Fitting an antibody to a charged patch of lysyl-tRNA ligase

This site on a lysyl-tRNA ligase from Halobacteria posed a problem of mixed chemistry. Aromatic rings and prolines offered surfaces to bury, but they lay among acidic and basic side chains that give up water reluctantly. An antibody Fv had to cover the former while accommodating the latter. All structures and binding effects here were computed, and none was measured in a laboratory.

The target sequence: MTDLPDAEFDDDTGRALDELADVVEAGHGGEAIQSEIFETAREHDLDPGDLFTAGYRLFFDTDQGPKLGPFLAELDREFVVRRLRREG

The starting Fv: VH: EVQLQESGPGLVKPSETLSLTCTVSGDSFNYFDRNWIRQPPGRALEWMGYIDDDGETSYSLSLRSRITISRDTSKNQYSLRLSSVTAADTAMYYCALDHSDISKLYYWGQGTTVTVSS VL: DIVLTQSPSSLSASVGDRVTITCRASESLKRYSIDFLHWFQQKPGKAPKLLIYLADYLKSGVPSRFSGSGSGTDFTLTISSLQPEDFATYYCQQRVSDSYTFGQGTKLEIK

Numbering runs sequentially along each chain, and antibody residues are marked heavy or light. Each variant was built on the best design so far, the parent.

The first variant combined heavy Y31F and S100E. Heavy Y31 had rested on target G65 and P66, while heavy S100 had no lasting contact. In silico, affinity improved over the parent. The phenylalanine kept both contacts, suggesting the hydroxyl was dispensable, and the glutamate brushed target K67, perhaps adding a little attraction. Light R31 also gained a salt bridge to target E31, though it came near K67. Both mutations were carried forward.

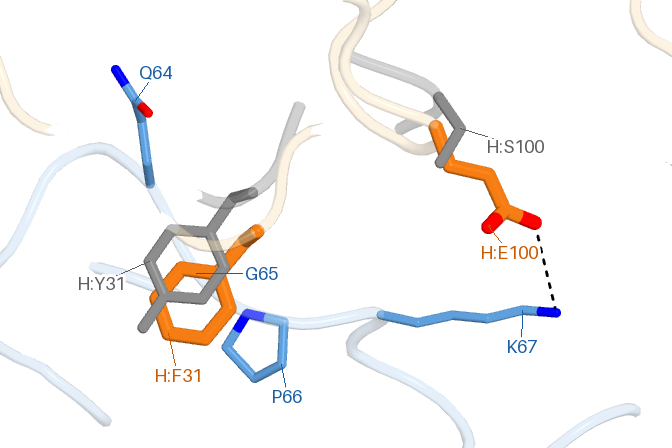
Heavy Y31F and S100E near target P66 and K67, with old side chains gray, new ones orange and target residues blue. Only one of the repeated predictions is pictured each time, with dashes for its possible hydrogen bonds; the description keeps to bonds found in a majority of the models.

Light Y32N, Y53L and Y57F replaced tyrosines that hydrogen-bonded to target E31, D47 and R42, respectively. Predicted affinity fell sharply. The antibody adopted a different pose, with light L53 and F57 against target F71 and its surroundings. The tyrosines probably helped hold the original orientation together.

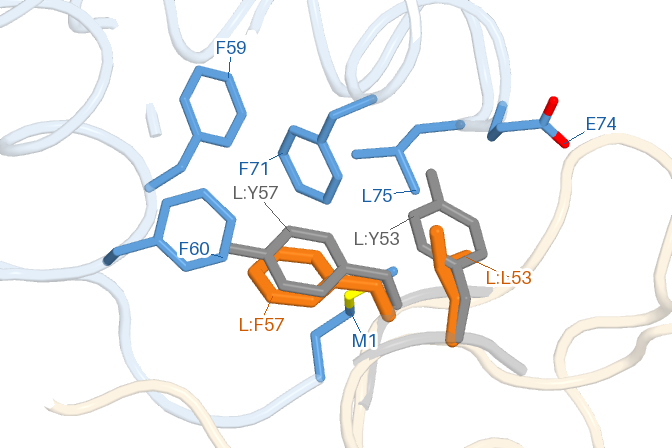
Light Y57F and Y53L near target F60, F71 and E74, with the old binder laid onto the new pose.

Heavy D101L came with light Y32Q. The aspartate had hydrogen-bonded to target Q34 and Y56, and the tyrosine had covered target Q34, S35 and F38. Binding was predicted to worsen greatly. No reliable pose emerged to explain it, though leucine may have fitted poorly among the aspartate's polar partners.

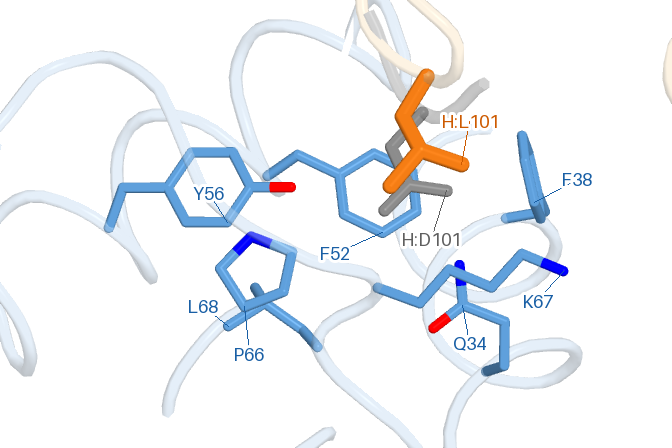
Heavy D101L among target Q34, F52 and Y56.

Next came heavy D53Y and I102L with light R31K. Heavy D53 had been uninvolved, heavy I102 had touched target G49 and Y56, and light R31 had paired with target E31. This variant was predicted to bind tighter than the parent. The tyrosine reached target P66, the leucine added target Q64, and the backbone of heavy S28 bonded to Q64. The lysine lost the salt bridge and remained near target K67. Broader coverage of the target loop plausibly outweighed that loss, and all three mutations joined the parent.

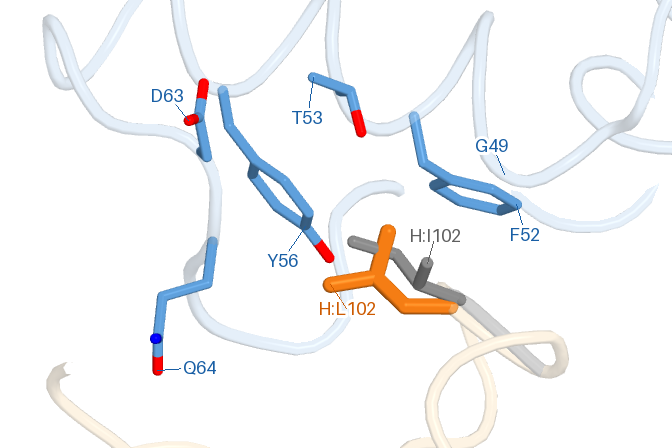
Heavy I102L beside target G49, Y56 and Q64.

Heavy H99N altered a histidine bonded to the backbone of target G65, while light K30S altered a noncontacting residue. Computed affinity declined. The asparagine bonded to target Y56 and Q64 instead, and heavy S28 and F31 lost contacts with Q64. The new hydrogen bonds may have come at the expense of the loop's fit.

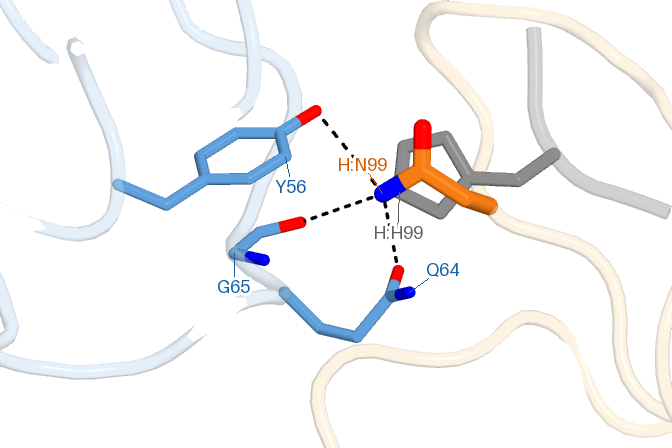
Heavy H99N near target Y56, Q64 and G65.

Heavy R34L and light Y100S changed residues that made no persistent target contact. Modelled affinity diminished. Neither replacement engaged the target, so the contacts offered no explanation.

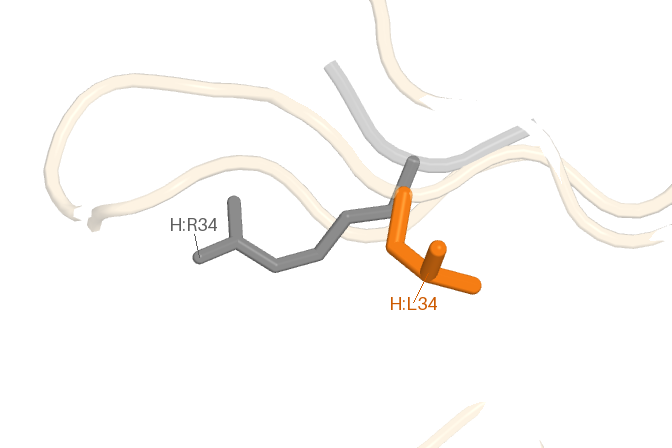
Heavy R34L, with no target residue close enough to draw.

Heavy H99N returned with heavy K104P and Y106M. Besides the histidine's bond to target G65, the lysine had formed salt bridges with target D47 and D50; the tyrosine had no partner. Predicted binding worsened. The asparagine only grazed target Y56 and G65, and neither proline nor methionine engaged. Leaving the aspartates without their lysine was one likely cost.

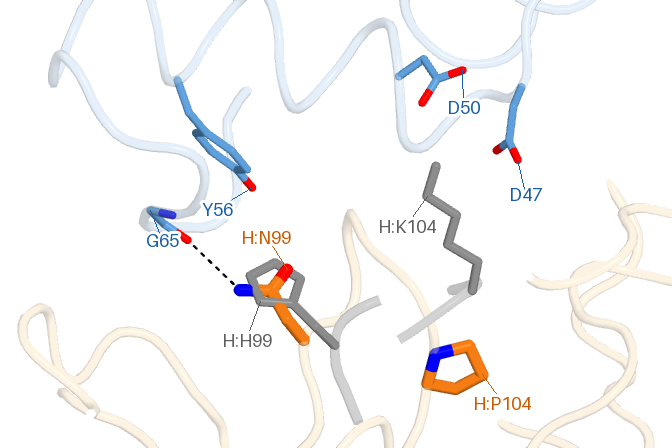
Heavy H99N and K104P with target D47, D50, Y56 and G65.

Light F36V, Y53R and Y57M replaced rings that touched target F38, D47 and the R42–P48 stretch, respectively. The variant was expected to bind more weakly. Arginine formed a salt bridge with target D47, but valine lost target F38 and methionine lost target R42. The new ion pair apparently could not compensate.

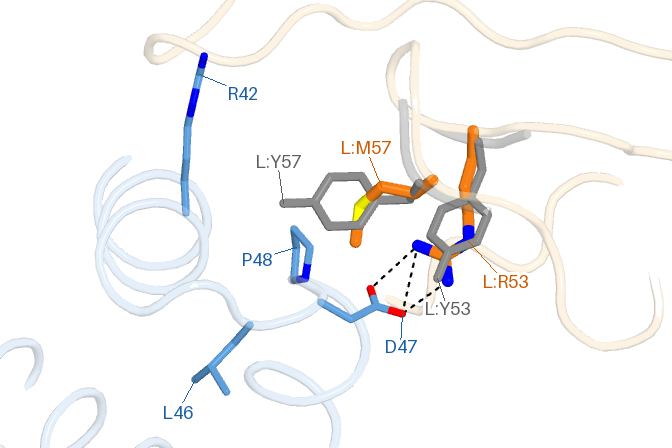
Light Y57M and Y53R near target R42, D47 and P48.

Heavy D33N, heavy R34L and light S97T all changed residues without stable target contacts. In silico, affinity was on par with the parent, which was kept, as in every tie. The replacements stayed uninvolved. Since heavy R34L was tolerated here, light Y100S became the likelier cause of the earlier decline, though neither was tested alone.

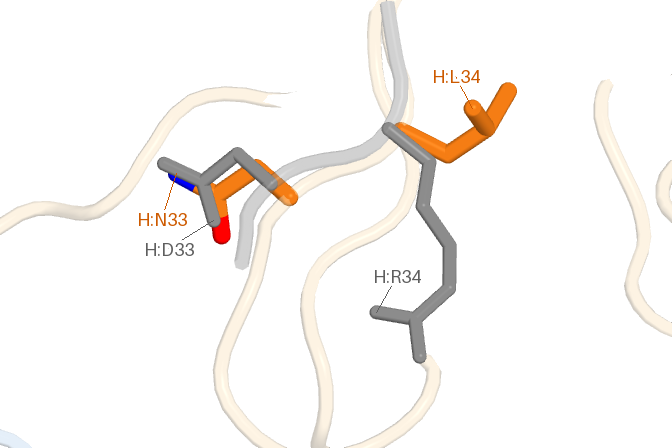
Heavy D33N and R34L, with no target residue within drawing range.

Heavy N30S and F31L accompanied light Y57A. Both heavy residues had made backbone hydrogen bonds to target Q64, and the tyrosine had bonded to target R42 while covering D47 and P48. Predicted affinity diminished. Leucine kept target G65 and P66, but both Q64 bonds vanished and alanine scarcely reached target D47. Weakening two separate patches probably explained the drop.

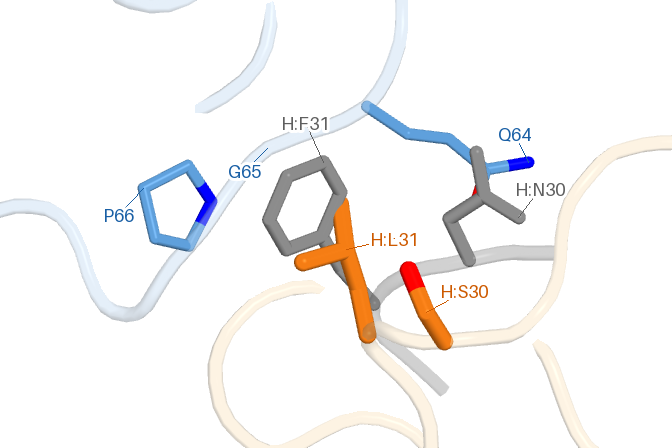
Heavy F31L and N30S along target Q64, G65 and P66.

Heavy S28F and Y53F changed the serine bonded through its backbone to target Q64 and the tyrosine resting on target P66. Modelled binding held. Heavy F28 lay against Q64, while heavy F53 lost contact. The gain may have offset the loss, or neither contact mattered much.

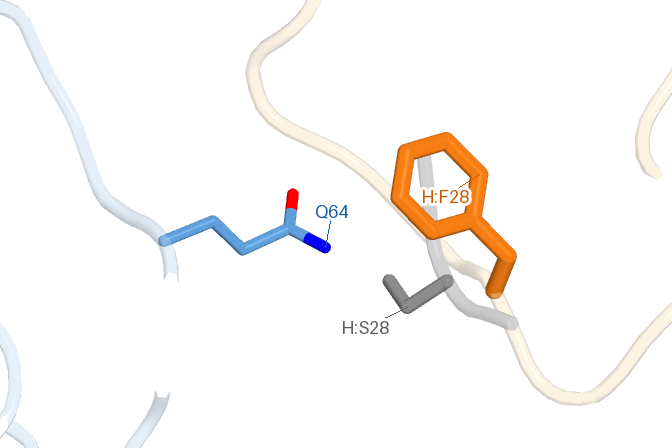
Heavy S28F beside target Q64.

Heavy Y53Q came with light Y32S and I34F. Heavy Y53 had touched target P66, light Y32 had bonded to target E31 and K67, and light I34 had met target F38 and R42. Variant and parent were predicted to bind about equally. Glutamine bonded to the backbone of target K67, serine bonded to target S35, and phenylalanine extended to target P48. The larger neighbor may have made up for the missing light-chain tyrosine.

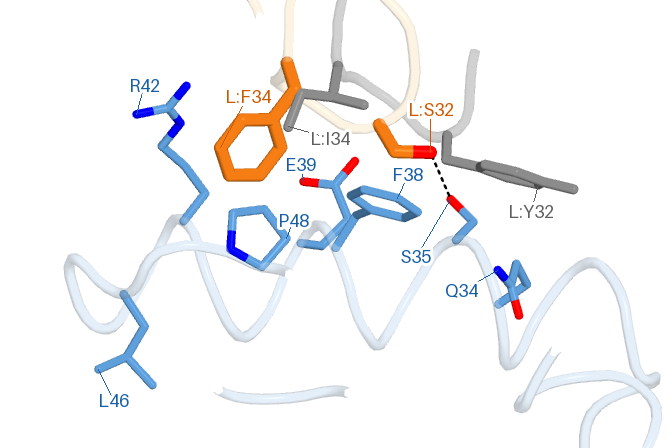
Light Y32S and I34F near target S35, F38, R42 and P48.

Heavy D101G removed a side chain bonded to target Q34, Y56 and the L68 backbone, and light Y57D replaced the ring bonded to target R42. Computed affinity was about level with the parent. Glycine made only faint contacts, but heavy E100 picked up target Q34. The new aspartate formed a salt bridge with R42, despite sitting near target D47. Keeping polar partners for Q34 and R42 may have cushioned both changes.

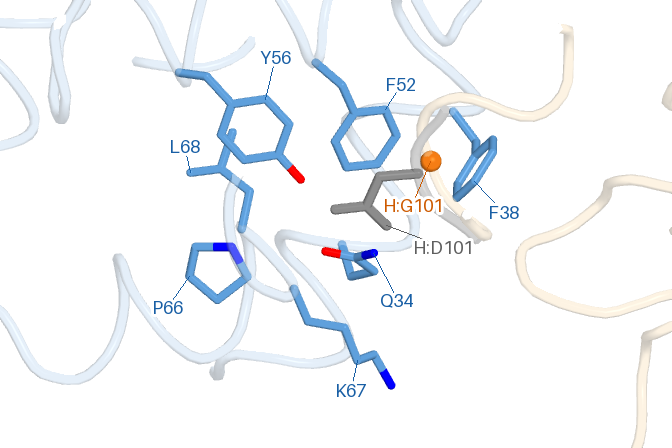
Heavy D101G among target Q34, F52, Y56 and L68.

Heavy F32D joined light S33Y and I34Y. The old residues had contacted target Q64, E39 and the F38/R42 pair, respectively. Predicted affinity was retained. The aspartate hydrogen-bonded to Q64, light Y33 touched E39 without serine's hydrogen bond, and light Y34 bonded to the backbone of F38 and R42. Light D56 lost its salt bridge to R42, so gains and losses plausibly balanced.

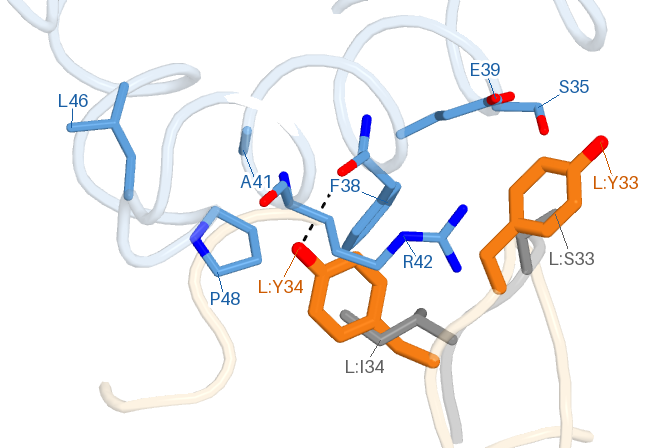
Light I34Y and S33Y beside target F38, E39 and R42.

Heavy Y53D, heavy H99F and light Y53R replaced residues contacting target P66, the G65 backbone and D47, respectively. Modelled binding worsened severely. The aspartate made no lasting contact, phenylalanine touched target Q64 without the G65 bond, and arginine again paired with D47. Heavy S28 and F31 also lost contacts with Q64, suggesting a broadly loosened grip on the loop.

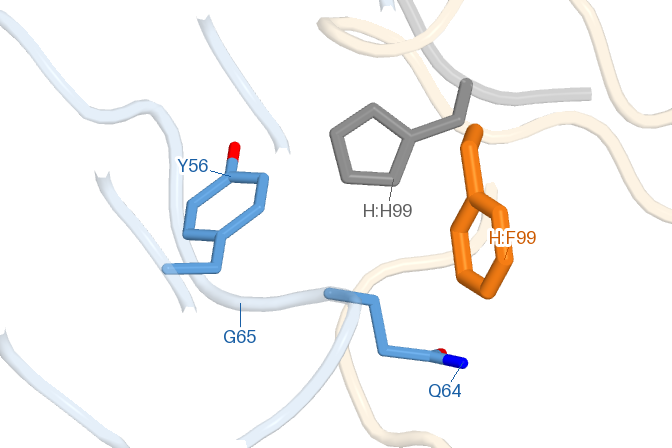
Heavy H99F near target Y56, Q64 and G65.

Light Y32I and I34R changed the tyrosine bonded to target E31 and K67 and the isoleucine against target F38 and R42. The variant was predicted to bind more weakly. The new isoleucine covered target Q34, S35 and F38 but could not hydrogen-bond, and the arginine sat beside R42. Lost polar contacts and charge repulsion were both plausible costs.

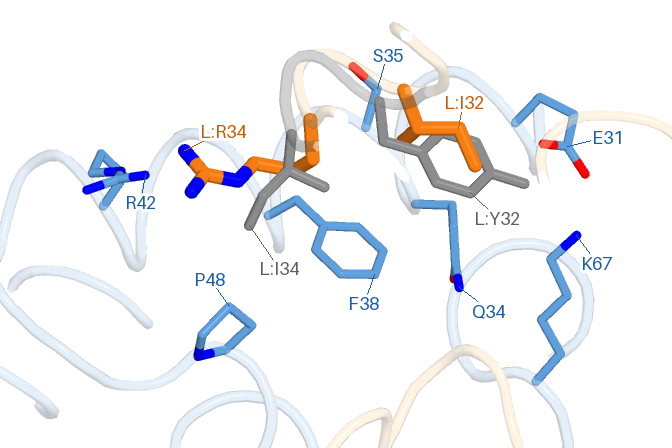
Light Y32I and I34R near target E31, F38, R42 and K67.

Heavy F29N replaced a ring that grazed target Q64, and light S33V replaced a serine bonded to target E39. In silico, affinity was comparable to the parent's. Asparagine settled against Q64, and valine touched E39 without a hydrogen bond, again suggesting that bond was dispensable.

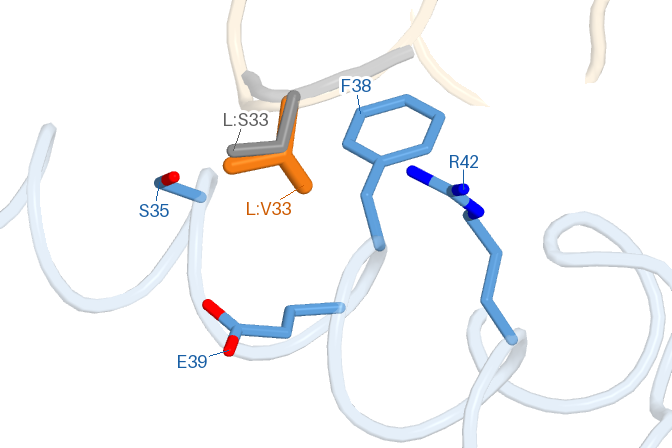
Light S33V near target S35, F38 and E39.

The best design overall was the fourth variant, carrying heavy Y31F, D53Y, S100E and I102L and light R31K. It was predicted to bind far better than the start, with a confidently modelled interface.

Its sequence: VH: EVQLQESGPGLVKPSETLSLTCTVSGDSFNFFDRNWIRQPPGRALEWMGYIDYDGETSYSLSLRSRITISRDTSKNQYSLRLSSVTAADTAMYYCALDHEDLSKLYYWGQGTTVTVSS VL: DIVLTQSPSSLSASVGDRVTITCRASESLKKYSIDFLHWFQQKPGKAPKLLIYLADYLKSGVPSRFSGSGSGTDFTLTISSLQPEDFATYYCQQRVSDSYTFGQGTKLEIK

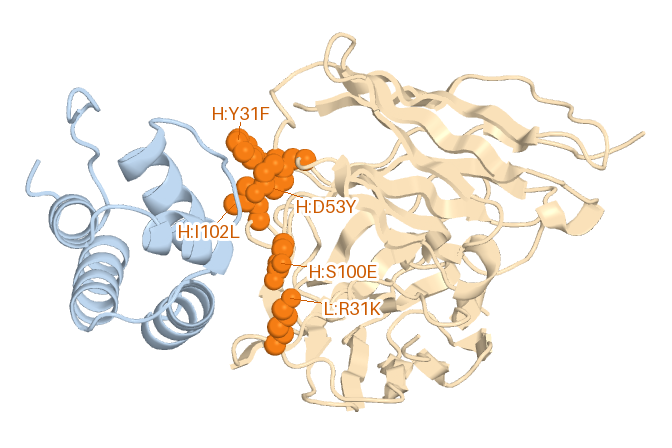
The final complex, with the target pale blue, the binder pale orange and side chains changed from the start as orange spheres.

Because mutations came in groups, the lessons remained inferences. Along target Q64–P66, the predictions favored a ring at heavy 31, leucine at heavy 102 and histidine at heavy 99, whose replacement always accompanied a decline. Heavy K104 complemented target D47 and D50, although the D50 bridge could lapse with little predicted cost. Heavy 101 accepted aspartate or glycine beside target Q34 and Y56.

On the light chain, the predictions favored keeping Y53 at target D47 and a polar partner for target R42 at position 57. Around target F38, they favored F36, tyrosine or possibly serine at 32, and an uncharged, bulky residue at 34, while position 33 was permissive. They argued against leucine at heavy 101, arginine at light 34 beside target R42, and stripping several light-chain rings at once.